# Fitting an antibody to S-adenosylmethionine decarboxylase

The starting design is an antibody Fv that rests its heavy- and light-chain loops on a patch of helices, strands and loops in bacterial S-adenosylmethionine decarboxylase. All structures and binding effects described here are computed, not measured.

Target sequence: MTKNQTSQELILNLYNCSLEVVSSKEKIQEFVDLLCPLIEMKKYGPLRIERFGQKSLFGEGYSFLQFIETSSVTGHLIEINEPKAYINIFSCQHFNAIKAAKFTKEFFKAKRIRKKIIYR

Starting design: VH: QVQLVQSGAEVKKPGASVKVSCKASGYTFIIYLMHWVRQAPGQGLEWIGKIRSDGKLKHFNQKFEDRATLTVDRSTSTVYMELSSLRSEDTAVYYCAKQEGDDLLYWGQGTTVTVSS VL: DIQMTQSPSSLSASVGDRVTITCRTSGNVHNDLAWYQQKPGKAPKLLIYNADNLADAVPSRFSGSGSGTDYTLTISSLQPEDFATYYCQHSYSHRWTFGGGTKVEIK

Backbone model:
């Protein structure tokens, strides 16, 4: 079987992000709206964004989930101390993970990124 | 229980400034968002702006960007709203409100500011 | 900035009436819309968040609906304590906006 027929997950840790971006529902919506066509994925239903974590070690922040046809994009955004983003892109099909990682780093204005690509 | 207690009523002349305080108590979070909302007599609610309690995030209604200043004193858990170059149309009740999630769940009692010659 | 247009600006109704208030936004707010109730001399009180979720201790006669740019607050059977002014408000962007308000008066 070729890699193009294997499910793929991109795991992104973004460090020193823009606080203005990680704290904005409007920016999170824009991120997903631009990411999906970039990796040739079609959204299924609306983006869900929730703000919680008032008592967590990470403090209150946004989390999001976007269903994609047969796939998903999820994220957890941290606002306190060093702004951070933890983002997972899962697809049942191949996508350009390098392009996705570069776009995501630029969008969140992250100073550092750690990425892992998993084939399932 | 979260409580927001605001400073007392103010009477000012046109061209002056006013500084309204909002003291927060009853919670242990070190980072929170405080909003300011005003209401002129017989009028609706008007959002002025917000500040994060560490001062690192501030946003304003465009109408007030030139005249409004939001500050915080973390040692006293007090947020301040200062409005400069006052006009008669700035006569209003000024509220502070603490954001919980994406909503204004806790409100101060309001501070009446009267601007008259 | 996203503008909020509320209608009607006022209405008169009797106890037991069904009341419907609308809020139209100049851009999509993606259900980041809340409804507040305000009685004279009091601070506003949250009723509905995220377009259709009841806040704690809010009676079930209140409901919210809508999506995109069109949102509605409904009171299914008006009670004496519901005579107040109601405001919609969006939290989609960093800059928030309230609607102009709807005053609900007793007939």
């Amino acid at each position: 079987m070729t890699k193009n027929q294997t499910s793929q997950e991109l795991i992104l840790n973004l460090y020193n992000c823009s606080l203005e971006v990680v704290s904005s529902k409007e920016k999170i919506q824009e991120f997903v709206d631009l990411l999906c066509p970039l990796i040739e994925m079609k959204k299924y239903g609306p983006l869900r964004i929730e703000r919680f974590g008032q008592k967590s070690l990470f403090g209150e922040g946004y989390s999001f989930l976007q269903f994609i046809e047969t796939s998903s994009v999820t994220g957890h955004l941290i606002e306190i101390n060093e702004p951070k983003a933890y983002i997972n892109i899962f697809s049942c099909q191949h996508f350009n993970a390098i392009k996705a990682a570069k776009f995501t780093k630029e969008f969140f204005k992250a100073k550092r990124i750690r990425k892992k690509i998993i084939y399932r | 229980q979260v409580q927001l207690v605001q400073s007392g009523a103010e009477v000012k002349k046109p061209g002056a400034s006013v500084k309204v305080s909002c003291k927060a108590s009853g919670y242990t979070f070190i980072i929170y968002l405080m909003h300011w909302v005003r209401q002129a007599p017989g009028q609706g609610l008007e959002w002025i702006g917000k500040i994060r309690s560490d001062g690192k995030l501030k946003h304003f209604n465009q109408k007030f960007e030139d005249r409004a200043t939001l500050t915080v004193d973390r040692s006293t858990s007090t947020v301040y709203m200062e409005l400069s170059s006052l006009r008669s149309e700035d006569t209003a009740v000024y509220y502070c409100a603490k954001q919980e999630g994406d909503d204004l769940l806790y409100w101060g009692q309001g501070t009446t500011v009267t601007v008259s010659s | 900035d996203i503008q909020m247009t509320q209608s009607p600006s006022s209405l008169s109704a009797s106890v037991g009436d069904r009341v419907t208030i609308t809020c139209r936004t100049s851009g999509n707010v993606h259900n980041d819309l809340a409804w507040y109730q305000q009685k004279p001399g009091k601070a506003p009180k949250l009723l509905i968040y995220n377009a259709d979720n009841l806040a704690d201790a809010v009676p079930s006669r209140f409901s919210g609906s809508g999506s995109g740019t069109d949102y509605t607050l409904t009171i299914s059977s008006l009670q004496p304590e519901d005579f107040a002014t109601y405001y919609c408000q969006h939290s989609y962007s960093h800059r928030w906006t309230f609607g102009g308000g709807t005053k609900v008066e007793i007939k």

Binder residues carry H: for the heavy chain or L: for the light chain, and unprefixed residues belong to the target. Numbering runs sequentially along each chain instead of following an antibody scheme.

The light chain lies against the helix bearing Lys25, Glu26 and Gln29, where L:Asp32 and H:Asp102 form salt bridges with Lys25. CDR-H2 reaches Leu19, Glu20 and Glu79, while CDR-H1 touches loop residues Gln54, Lys55 and Ile80. Each trial makes one or more swaps in the baseline, the best design so far, and is compared with it.

## The light chain at the Lys25 helix

What does L:Tyr92Phe do in CDR-L3?

Result: It is predicted to bind better and becomes the baseline. The ring still lies against Glu26 and Gln29, and the backbone hydrogen bond to Glu26 remains. Without its hydroxyl, the residue also packs against Lys25, perhaps because a less polar ring suits the hydrocarbon stem of lysine.

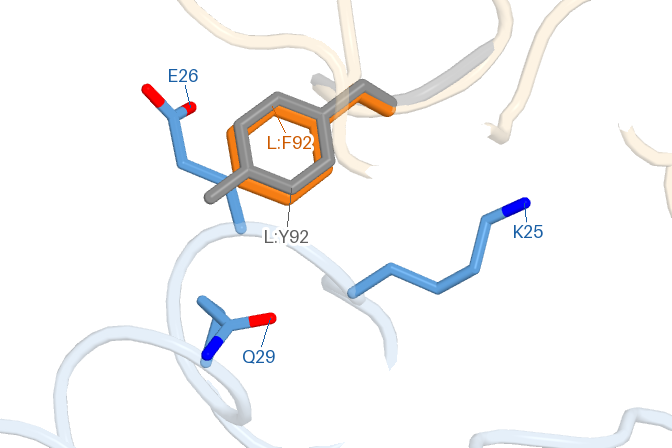
L:Tyr92Phe is shown with the old side chain in gray, the new one in orange, and target Lys25, Glu26 and Gln29 in blue. Only one of the repeated predictions is pictured each time, with dashes for its possible hydrogen bonds; the text counts only contacts that most of the models share.

How does L:Asp32Ser fare in CDR-L1?

Result: The swap ranks better and is carried forward. A salt bridge and packing with Lys25 give way to a hydrogen bond, and the backbone of L:Ser91 now bonds to that lysine too. The smaller serine may let Lys25 settle more comfortably among its partners.

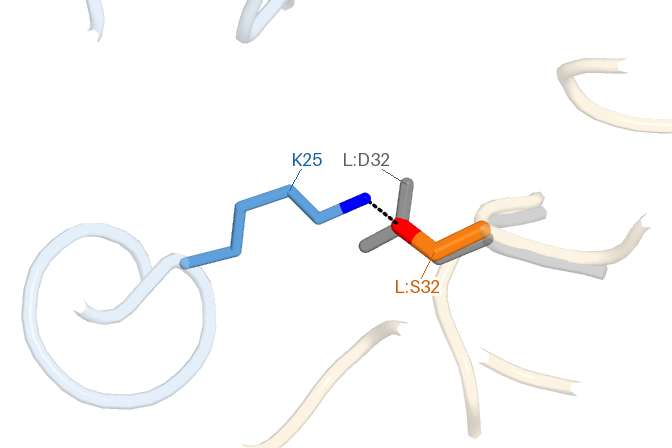
L:Asp32Ser is shown beside target Lys25.

## Around Glu79 and along CDR-L3

What follows from H:Arg52His in CDR-H2?

Result: The design ranks about the same, so the baseline stays. Histidine keeps the packing against Leu19 and hydrogen-bonds to Glu79, but lacks arginine's salt bridge. New heavy-chain packing on Ile80 and Glu20 may offset lost light-chain hydrogen bonds to Lys25 and Ser23.

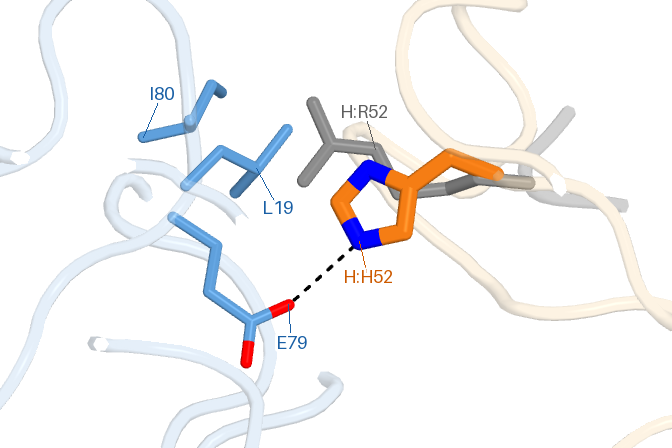
H:Arg52His is shown with target Leu19, Glu79 and Ile80.

How does CDR-L3 respond to L:Ser91Glu?

Result: This variant is expected to be a far weaker binder and is dropped. Serine bonds to Lys25 through its side chain and backbone, whereas glutamate hardly reaches it despite the complementary charge. L:Phe92 also loses its Lys25 packing and Glu26 backbone bond, and L:His30 its bond to Gln29, suggesting a wider disturbance along the helix.

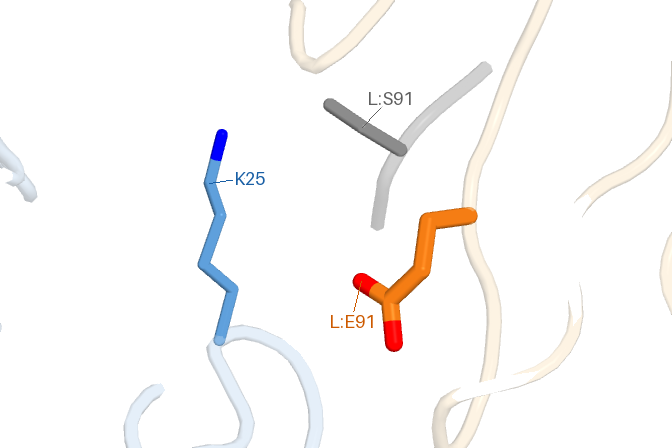
L:Ser91Glu is drawn next to target Lys25.

What is the effect of H:Ile31Val in CDR-H1?

Result: Predicted binding is essentially unchanged, and the swap is set aside. Valine is one carbon smaller but rests against Ile80 as isoleucine does, so either branched side chain seems to serve.

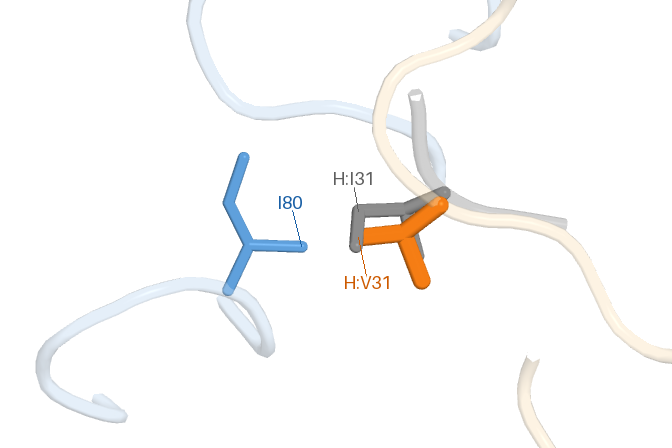
H:Ile31Val is shown beside target Ile80.

What about L:Ser93Thr in CDR-L3?

Result: It ranks level with the baseline, which keeps serine. Both residues sit against Glu26, and the added methyl group finds no new partner.

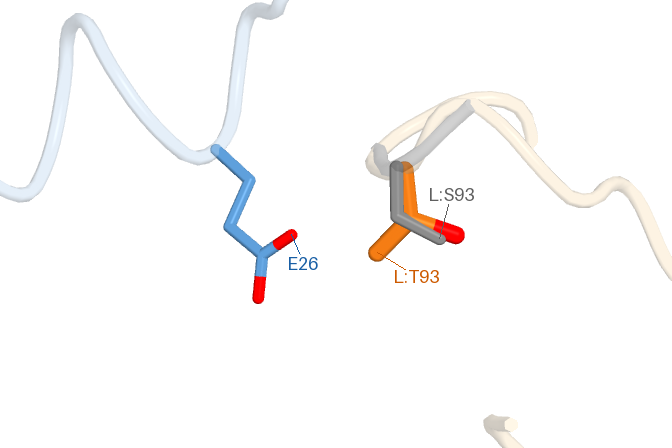
L:Ser93Thr is drawn with target Glu26.

What happens with H:Arg52Gln?

Result: No real change in affinity is expected, and arginine stays. Glutamine only grazes Leu19 and Glu79, and L:His94 loses a hydrogen bond to Ser23. Arginine's salt bridge therefore seems to contribute little overall, possibly because pairing charges means stripping water from them.

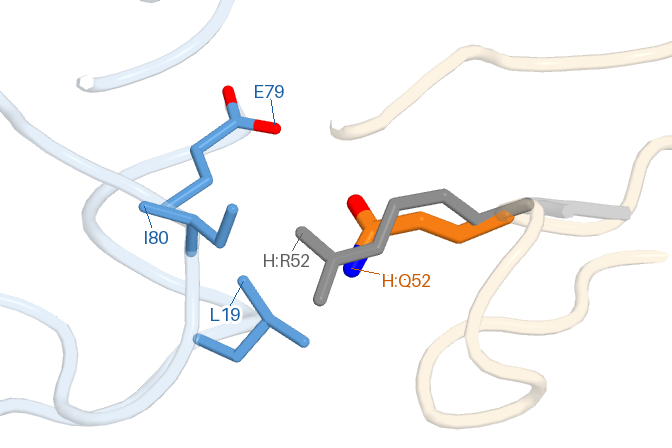
H:Arg52Gln appears with target Leu19, Glu79 and Ile80.

## The heavy-chain loops and their neighbors

What does H:Asp102Glu do in CDR-H3?

Result: The swap is expected to reduce affinity and is not kept. Glutamate still packs against Lys25, Arg51 and Tyr62, but loses the Lys25 salt bridge and Tyr62 hydrogen bond. L:Ser91 also lets go of Lys25. The charge is the same, so the extra methylene probably puts it in the wrong place.

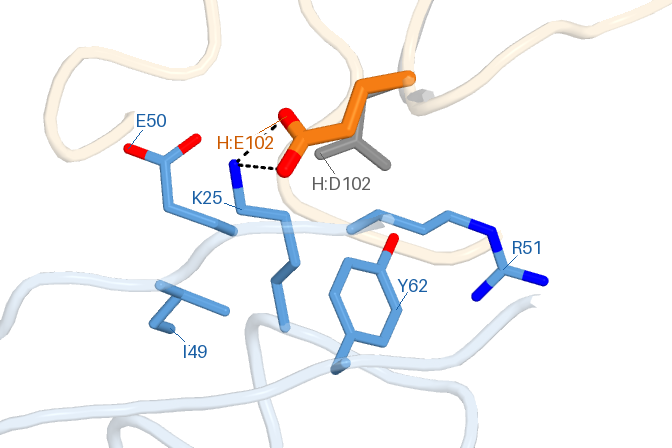
H:Asp102Glu is shown among target residues including Lys25, Arg51 and Tyr62.

How does H:Leu33Tyr play out in CDR-H1?

Result: By the model, it is about as likely to bind as the baseline, which stands. Leucine merely brushes Arg51, while tyrosine hydrogen-bonds to Glu79. H:Leu57 gains packing on Glu20 and L:His94 loses its Ser23 bond, so the changes may cancel.

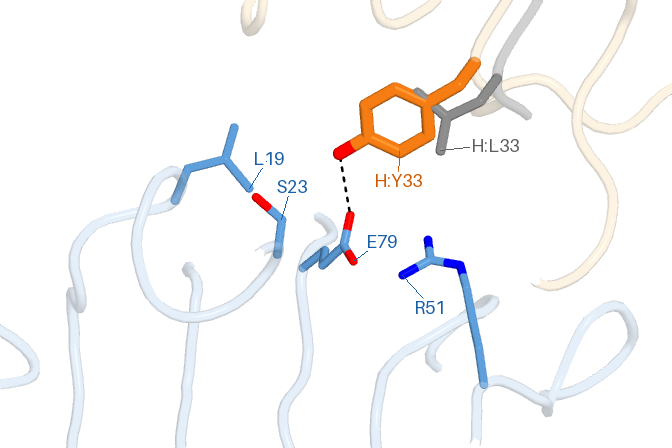
H:Leu33Tyr is drawn with target Leu19, Ser23, Arg51 and Glu79.

What comes of combining H:Leu33Ala, H:Asp102Gly, L:Asn50Phe and L:Phe92Asn?

Result: The combination ranks far worse and is discarded. The model cannot place it reliably on the target, so its contacts are unknown. It removes the H:Asp102 acid and the L:Phe92 ring, both partners of Lys25, whereas H:Leu33 and L:Asn50 only skim Arg51 and Glu50, respectively. Losses around Lys25 are a plausible cause, but no single swap can be blamed.

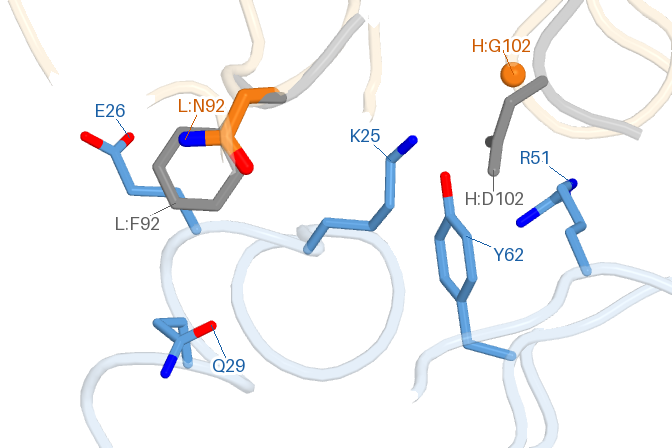
H:Asp102Gly and L:Phe92Asn are overlaid on the earlier design's pose, with target Lys25, Glu26, Gln29, Arg51 and Tyr62.

Where does H:Lys56Leu in CDR-H2 leave the design?

Result: It is predicted to bind about as well and is not adopted. Neither side chain makes much contact with Leu19, which may explain why trading a charge for a hydrophobic group matters so little.

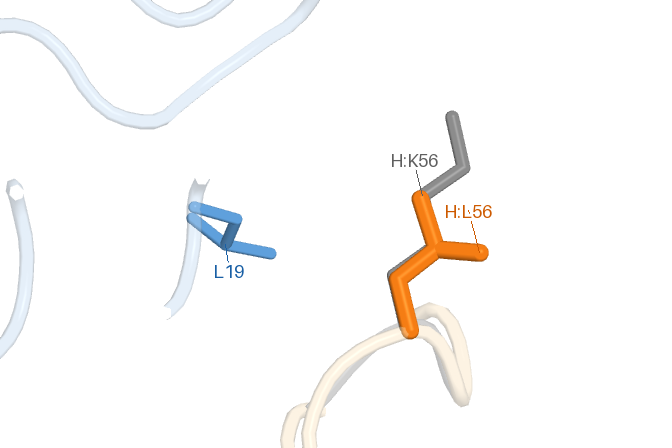
H:Lys56Leu is shown near target Leu19.

How does H:Asp102Tyr compare with the baseline?

Result: It is predicted to bind worse, so aspartate remains. Tyrosine packs against Lys25, Glu50 and Arg51, and hydrogen-bonds to Glu50 and the Arg51 backbone. These contacts apparently cannot make up for the Lys25 salt bridge, the Tyr62 bond and the L:Ser91 backbone bond to Lys25, all of which are also lost with glutamate here.

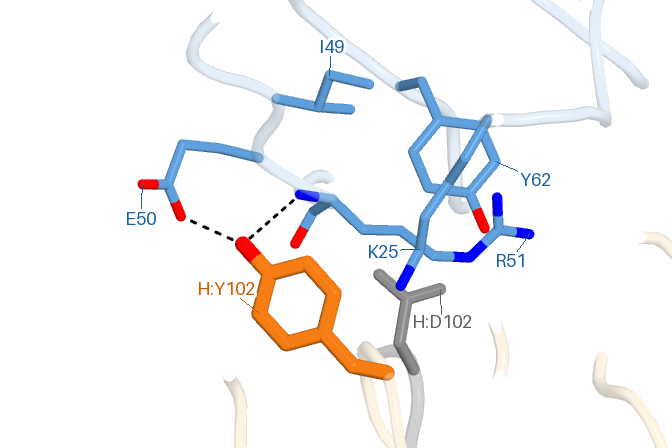
H:Asp102Tyr appears among target residues including Lys25, Glu50, Arg51 and Tyr62.

What do H:Ile31Val, H:Arg52His, H:Gly101Lys and L:Asp52Asn do together?

Result: The set is expected to enhance affinity, and all four swaps enter the baseline. H:Val31 touches Gly59 and Glu79 as well as Ile80, and neighboring H:Ile30 gains packing on Phe58, Gly59 and Ile80. H:His52 keeps Leu19 and hydrogen-bonds to Glu79 without the salt bridge. H:Lys101 retains glycine's backbone bond to Glu60, position L:52 has no lasting contact before or after, and L:His94 loses its Ser23 bond.

A closer fit of CDR-H1 may explain the gain. However, the first two swaps are neutral alone and the others are not tested separately, so the credit belongs to the set.

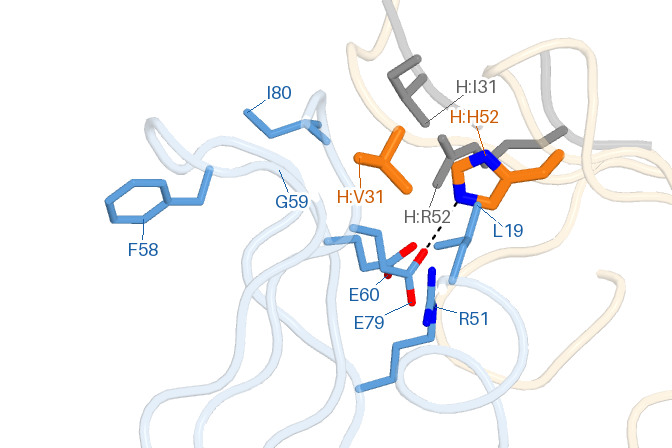
H:Ile31Val and H:Arg52His are shown with target residues including Leu19, Phe58, Gly59, Glu79 and Ile80.

## CDR-L3 and the Leu19–Glu26 stretch

What does L:Phe92Pro do in CDR-L3?

Result: By the model, this variant is far less likely to bind, and phenylalanine stays. Proline lacks both the aromatic ring and a backbone NH. It makes only glancing contact with Glu26, losing the backbone bond and the packing along the helix. L:Ser93 picks up contacts from Ser24 to Glu26, but heavy-chain contacts with Phe58, Glu20 and Tyr62 are lost, suggesting that the disruption spreads.

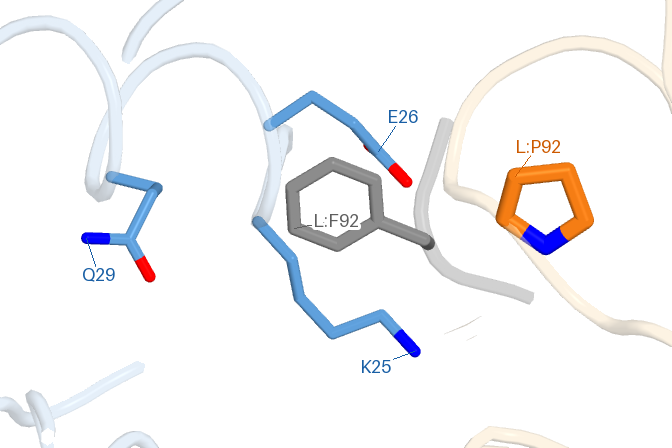
L:Phe92Pro is drawn with target Lys25, Glu26 and Gln29.

How do H:Leu33Phe, L:Ser91Tyr, L:Ser93Thr and L:Trp96Arg fare as a group?

Result: The ranking hardly moves, and none is kept. L:Tyr91 gives up serine's bonds to Lys25, and H:Ile30 leaves Phe58. Meanwhile, H:Phe33 gains packing on Ser23 and H:Lys101 engages Arg51. L:Thr93 stays on Glu26, and position L:96 has no stable contact in either form. Gains may balance losses, and the missing Lys25 bonds alone probably do not explain the earlier L:Ser91Glu outcome.

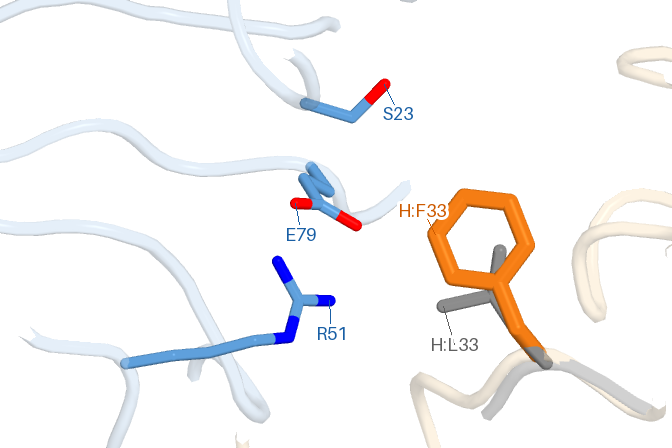
H:Leu33Phe is shown with target Ser23, Arg51 and Glu79.

What is the joint effect of H:Phe29His, H:His52Asn, L:Ser93Asn and L:His94Leu?

Result: The design is predicted to bind far worse and is dropped. H:Asn52 loses Leu19 and Glu79 and only grazes Ile80. L:Leu94 packs against Glu20, Ser23 and Ser24 but cannot make histidine's bond to the Glu20 backbone. H:Ile30 also loses its packing on Phe58, Gly59 and Ile80.

In return, H:His29 adds a bond to the Gln54 backbone and packing on Lys55, H:Asp54 meets Ile80, and L:Asn93 keeps Glu26. The losses seem to dominate, though they cannot be assigned to one swap.

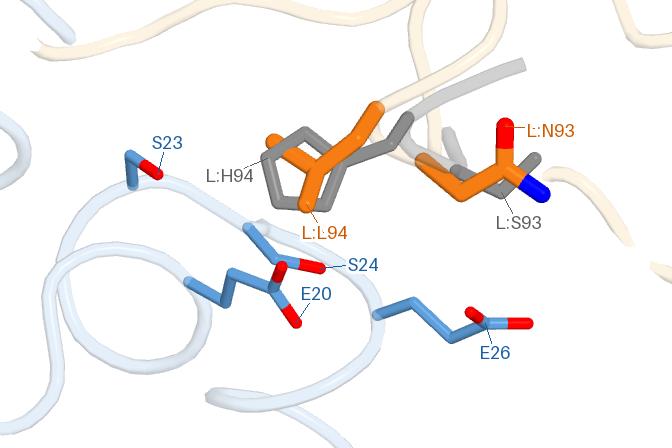
L:His94Leu and L:Ser93Asn appear with target Glu20, Ser23, Ser24 and Glu26.

What follows from H:Leu57Ile in CDR-H2?

Result: A weaker binder is expected, so leucine stays. Leucine spans Leu19 and Glu20, while isoleucine touches only Leu19, and H:Val31 loses its packing on Glu79. The two side chains are isomers, so the position of the branch probably decides the fit.

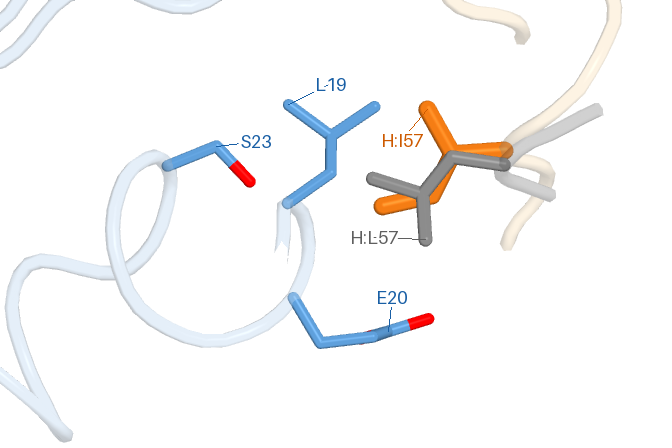
H:Leu57Ile is drawn with target Leu19, Glu20 and Ser23.

## The whole interface

The best design carries L:Tyr92Phe, L:Asp32Ser, H:Ile31Val, H:Arg52His, H:Gly101Lys and L:Asp52Asn. It ranks far better than the start, and its interface is predicted with confidence.

Final design: VH: QVQLVQSGAEVKKPGASVKVSCKASGYTFIVYLMHWVRQAPGQGLEWIGKIHSDGKLKHFNQKFEDRATLTVDRSTSTVYMELSSLRSEDTAVYYCAKQEKDDLLYWGQGTTVTVSS VL: DIQMTQSPSSLSASVGDRVTITCRTSGNVHNSLAWYQQKPGKAPKLLIYNANNLADAVPSRFSGSGSGTDYTLTISSLQPEDFATYYCQHSFSHRWTFGGGTKVEIK

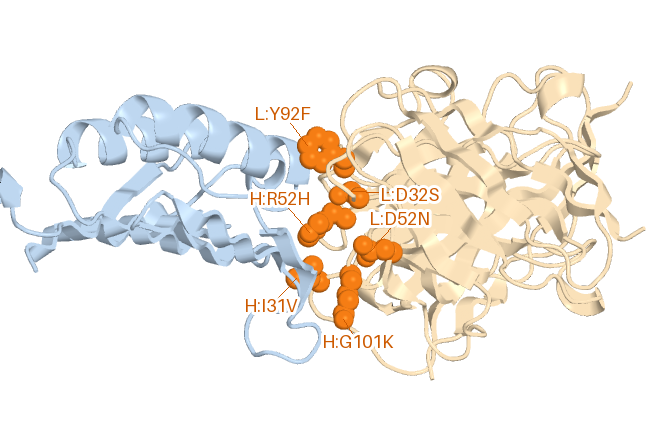
The final complex shows the target in pale blue and the binder in pale orange, with side chains that differ from the start as orange spheres.

The predictions favor well-placed partners around target Lys25: aspartate at H:102, which also bonds to Tyr62, and a small, neutral serine at L:32. Serine suits L:91, though tyrosine is tolerated in one combination. At L:92 they favor phenylalanine, with its ring along the helix and its backbone bonded to Glu26.

Elsewhere, they favor leucine at H:57 against Leu19 and Glu20, and branched hydrophobic residues at H:30 and H:31 against the Gly59 and Ile80 loops. The best design also keeps histidines at H:59 and L:94 bonded to Glu20, although neither is tested alone. Positions H:33, H:52, H:56 and L:93 tolerate the single swaps tried, and a salt bridge to Glu79 appears optional.

The changes to avoid, by the model, are glutamate at L:91, proline at L:92, glutamate or tyrosine at H:102, and isoleucine at H:57. On this surface, side-chain length and shape appear to matter more than adding an opposite charge.